# Designing a nanobody against XisI

The target was the XisI protein from Cyanophyceae.

Target sequence: MDTMMFYQNTVEKILKDYAEIPYSYGDIRQYVIVDAERTHFLLFNEGWNGKKRVHGVVTHVEIRDSKLWIHFDGTEDGITDELVTAGISKENIVLAFHPPQVRQHTGYAIA

Starting nanobody, numbered sequentially along its chain: DVQLVESGGGLVQPGGSLRLSCAASESISGIFRMAWYRQGPGEQRELVAVIKSKGRTNYADSVKGRFTISRDNAKNMVYLLMSNLRPEDTAVYYCNRIRGTPWGQGTQVTVSS

All structures and binding effects described here were computed, not measured.

1. Lys54→Asn changed a binder residue in CDR2 that formed a salt bridge with the target's Asp81. Relative to the starting design, predicted binding deteriorated. The variant could not be placed reliably on the target, perhaps because short, neutral asparagine could not reproduce lysine's pairing with the carboxylate.

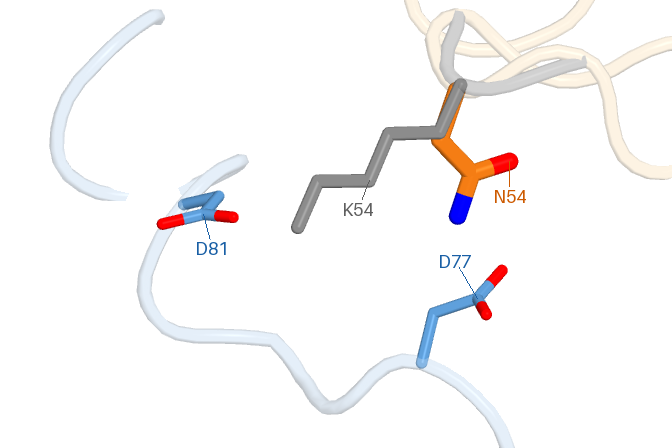
Lys54→Asn overlaid on the earlier pose near Asp77 and Asp81, with the old side chain gray, the new one orange and target residues blue. Only one of the repeated predictions is pictured each time, with dashes for its possible hydrogen bonds; some don't hold up in repeat predictions, and the text doesn't count them.

2. Ser53→Leu altered a CDR2 residue with no consistent target contact. The takeaway was that predicted binding improved, and this variant became the current lead. Leucine only grazed the target's Thr85, too little contact to explain the gain clearly.

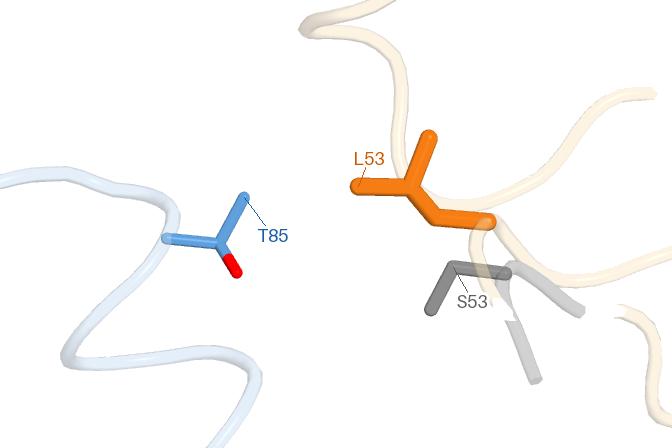
Ser53→Leu with the target's Thr85.

3. Phe32→Trp enlarged a CDR1 ring that rested against the target's helical residues Glu82 and Thr85. It yielded a binder predicted to grip far less firmly than the current lead. No dependable pose emerged, suggesting that the site suited phenylalanine's shape better than the bulkier indole.

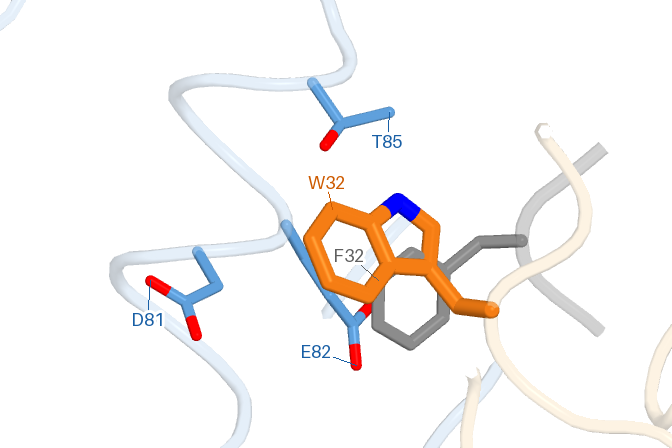
Phe32→Trp with the target's Asp81, Glu82 and Thr85.

4. Ile98→Asn made a CDR3 residue polar where it had lain against the target's Asp17 and Glu20. Relative to the current lead, predicted binding deteriorated sharply, and the binder's placement was uncertain. Even acidic side chains have nonpolar carbons, which isoleucine probably covered better than an amide could.

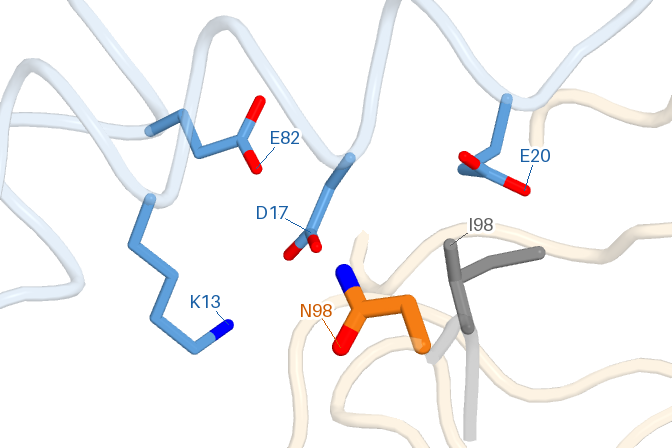
Ile98→Asn overlaid on the earlier pose near the target's Lys13, Asp17, Glu20 and Glu82.

5. Arg56→Asn replaced a CDR2 residue that formed salt bridges with Glu76 and Asp77 in a target loop and also leaned on Asp77. The computed result was much weaker binding, with no trustworthy pose. Asparagine presumably lacked the long reach and broad charged tip needed to engage both acids.

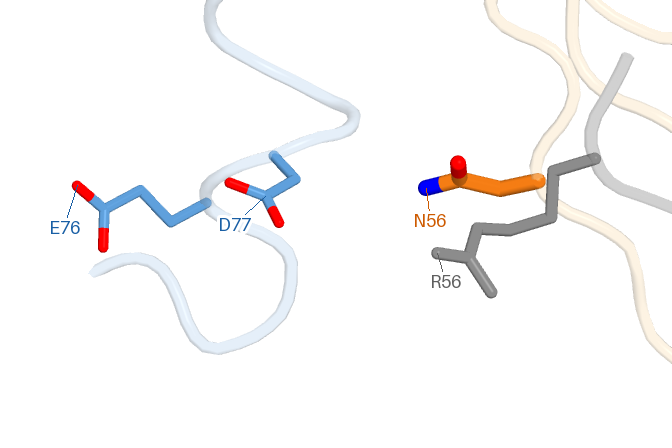
Arg56→Asn with the target's Glu76 and Asp77.

6. Phe32→Met put a flexible chain in place of the ring beside the target's Glu82 and Thr85. This binder was predicted to hold on far less firmly than the current lead. Its position remained unresolved, possibly because methionine, although hydrophobic, offered no rigid, flat face.

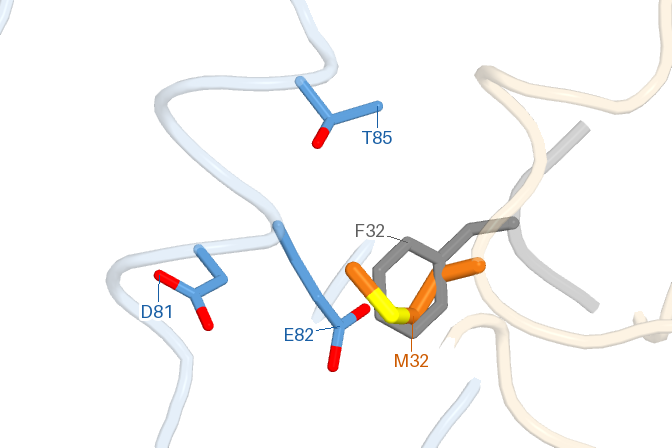
Phe32→Met with the target's Asp81, Glu82 and Thr85.

7. Arg99→Tyr exchanged a CDR3 residue that lay along the target's Lys16 and Glu20 and formed a salt bridge with Asp17. Against the current lead, predicted binding fell steeply. The complex could not be modelled with confidence; a neutral ring was probably a poor substitute for arginine's long stem and charged guanidinium group.

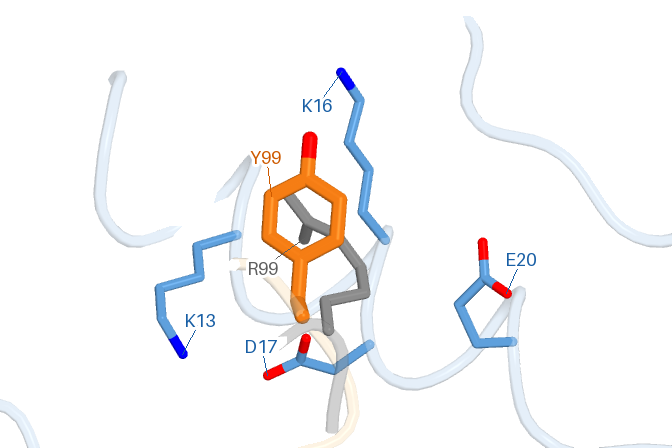
Arg99→Tyr with the target's Lys13, Lys16, Asp17 and Glu20.

8. Arg56→Lys kept the positive charge on the binder residue bridging the target's Glu76 and Asp77. The takeaway was a large loss of predicted binding, without a settled pose. Charge alone seemed insufficient: arginine spreads its hydrogen-bond donors over several nitrogens, whereas lysine has one nitrogen to share between two acids.

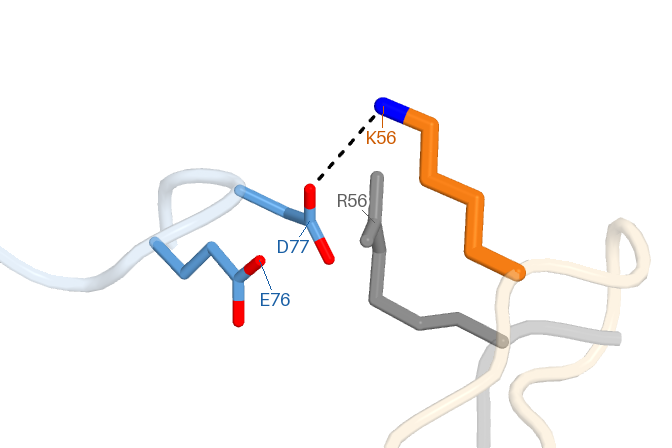
Arg56→Lys with the target's Glu76 and Asp77.

9. Phe32→Leu placed a branched aliphatic side chain where the ring met the target's Glu82 and Thr85. It yielded a far weaker predicted grip than the current lead's, and no reliable arrangement. With tryptophan, methionine and leucine all disfavored, the site appeared to select phenylalanine's size and shape over hydrophobicity in general.

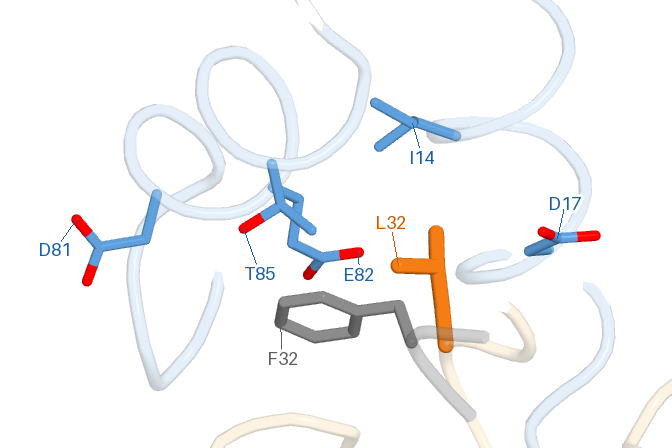
Phe32→Leu with the target's Ile14, Asp17, Asp81, Glu82 and Thr85.

10. Lys54→Asn was tried again, now beside Leu53, where the binder's lysine still paired with the target's Asp81. Relative to the current lead, predicted binding deteriorated greatly, and the pose was again uncertain. A loss in both backgrounds suggested that this particular salt bridge mattered.

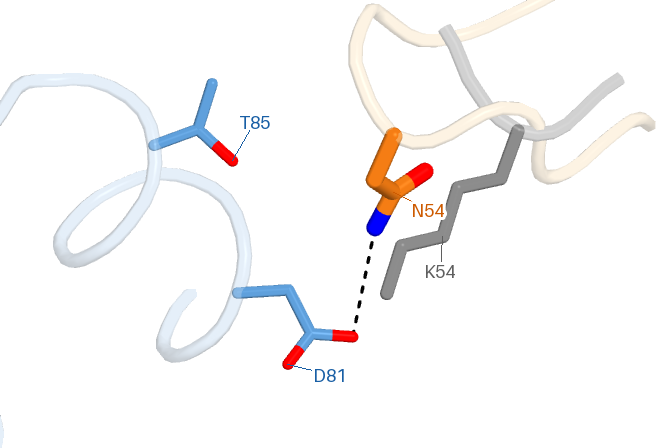
Lys54→Asn with the target's Asp81 and Thr85.

11. Arg33→Asp reversed the charge of a CDR1 residue that touched the target's Ile21 and formed a salt bridge with Glu82. The prediction was much poorer binding, with no convincing placement. Aspartate likely turned attraction into repulsion while also giving up the long stem available for packing.

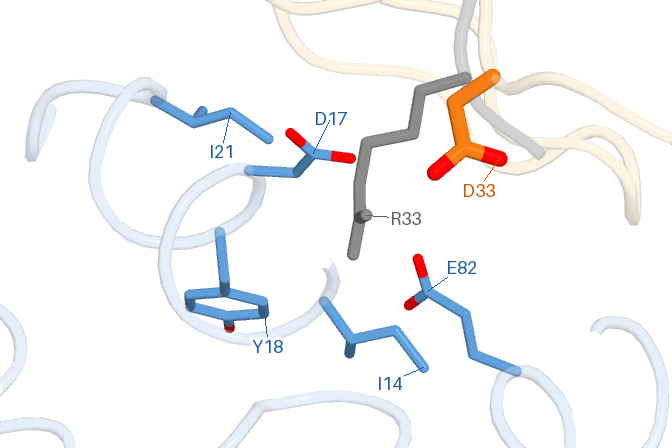
Arg33→Asp overlaid on the earlier pose near the target's Ile14, Asp17, Tyr18, Ile21 and Glu82.

12. Arg97→Ser shortened a CDR3 residue that made no persistent contact with the target. The resulting binder was predicted to grip far less firmly than the current lead, and its pose was unclear. Direct contacts did not explain this; the arginine may have supported the loop's shape or helped attract the acidic surface from a distance.

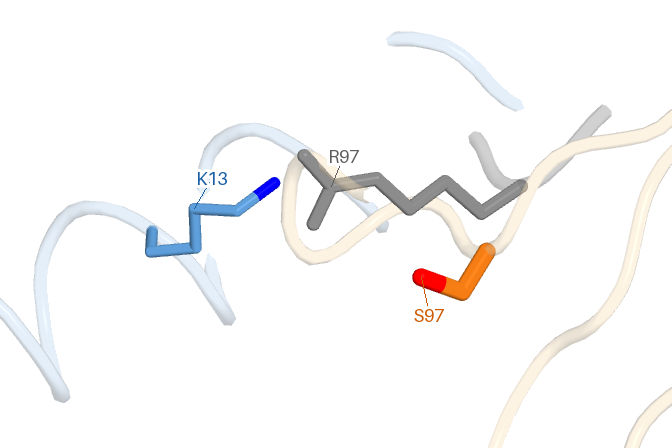
Arg97→Ser with the target's Lys13.

13. Arg99→Lys preserved the charge of the binder residue that paired with the target's Asp17 and rested on Lys16 and Glu20. Compared with the current lead, predicted binding dropped heavily, leaving no dependable model. Taken with the tyrosine variant, this pointed to a need for the guanidinium group's geometry.

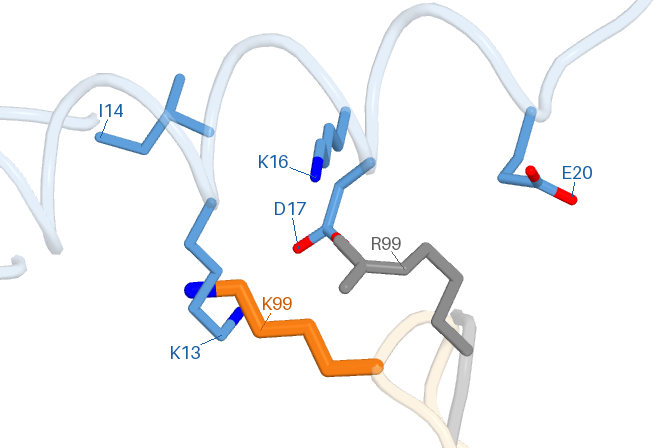
Arg99→Lys overlaid on the earlier pose near the target's Lys13, Ile14, Lys16, Asp17 and Glu20.

14. Lys52→His changed a CDR2 residue that formed a salt bridge with the target's Asp77. The takeaway was improved predicted binding, making this variant the current lead. Histidine sat against Asp77 without a salt bridge, and the binder's Lys64 gained a hydrogen bond to the backbone of the target's Ser24. Because the binder's Arg56 also paired with Asp77, a second charge there may have been worth less than a compact ring.

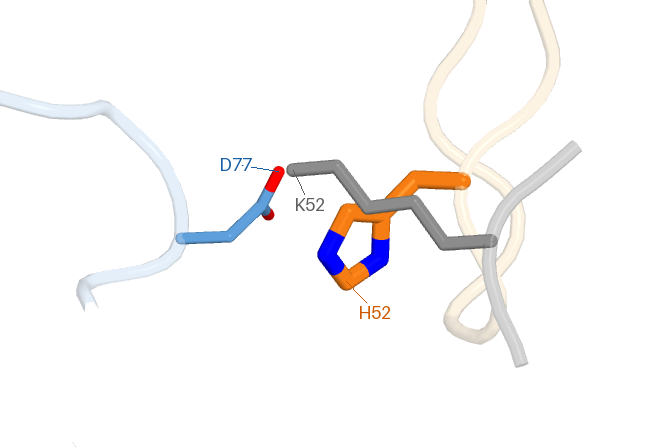
Lys52→His with the target's Asp77.

15. Lys54→Arg enlarged the positive group paired with the target's Asp81. It yielded a binder expected to grip far less firmly than the current lead, with its placement unresolved. Since both neutral asparagine and charged arginine fared worse, this site seemed to require lysine's particular length and compact tip.

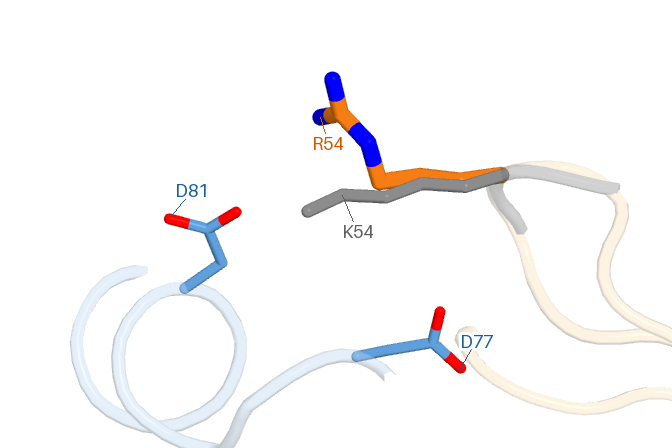
Lys54→Arg overlaid on the earlier pose near the target's Asp77 and Asp81.

16. Asn58→Trp introduced a large aromatic side chain at a CDR2 position touching the target's Ile21. Relative to the current lead, predicted binding improved, and the mutation was kept. Trp58 covered Ile21 and Pro22 and hydrogen-bonded to the Pro22 backbone. Meanwhile, the binder's Leu47 lost contact with Pro22, and Lys64 lost its bond to the target's Ser24. The indole probably outweighed these losses by supplying both a broad nonpolar face and a hydrogen-bond donor to the loop.

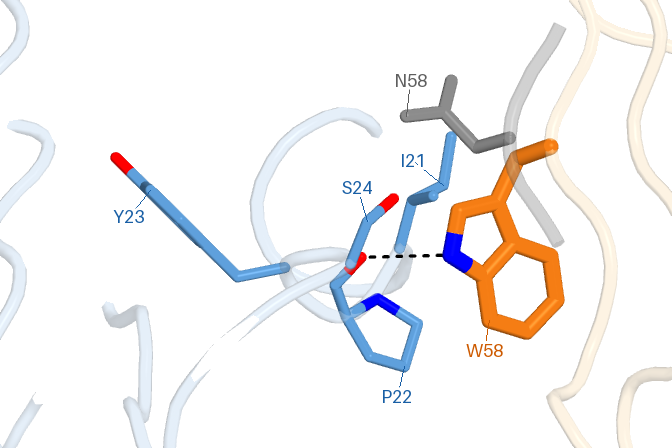
Asn58→Trp with the target's Ile21, Pro22, Tyr23 and Ser24.

The best design overall carried Ser53→Leu, Lys52→His and Asn58→Trp. Its predicted binding was far better than that of the starting nanobody, although the modelled interface was only moderately confident.

Final sequence: DVQLVESGGGLVQPGGSLRLSCAASESISGIFRMAWYRQGPGEQRELVAVIHLKGRTWYADSVKGRFTISRDNAKNMVYLLMSNLRPEDTAVYYCNRIRGTPWGQGTQVTVSS

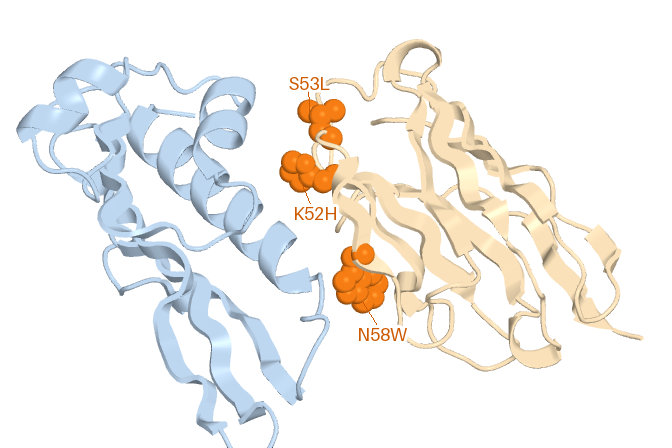
The final complex, with the target pale blue, the binder pale orange and the side chains that differ from the start as orange spheres.

Against this largely acidic surface, the predictions favored specific positive side chains on the binder. Arg33 paired with the target's Asp17 and Glu82, Lys54 with Asp81, and Arg56 with Glu76 and Asp77. Arg99 paired with Asp17, lay along Lys16 and Glu20, and hydrogen-bonded to the Lys13 backbone. Arg97 was also worth keeping despite lacking a consistent contact.

Around these charges, the predictions favored well-matched packing: the binder's Phe32 against the target's Asp81, Glu82 and Thr85, Ile98 against Asp17 and Glu20, and His52 against Asp77. The target's Ile21–Pro22 loop suited the large, hydrogen-bonding ring of Trp58, with the binder's Val50 also touching Ile21. Leucine was preferred to serine at binder position 53, for reasons that remained unclear.

The predictions argued against an acid at binder position 33, a small polar residue at 97 or 98, and any of the tested replacements for Phe32. They also disfavored neutralizing positions 54, 56 and 99, or exchanging lysine and arginine there, so side-chain shape appeared to matter alongside charge.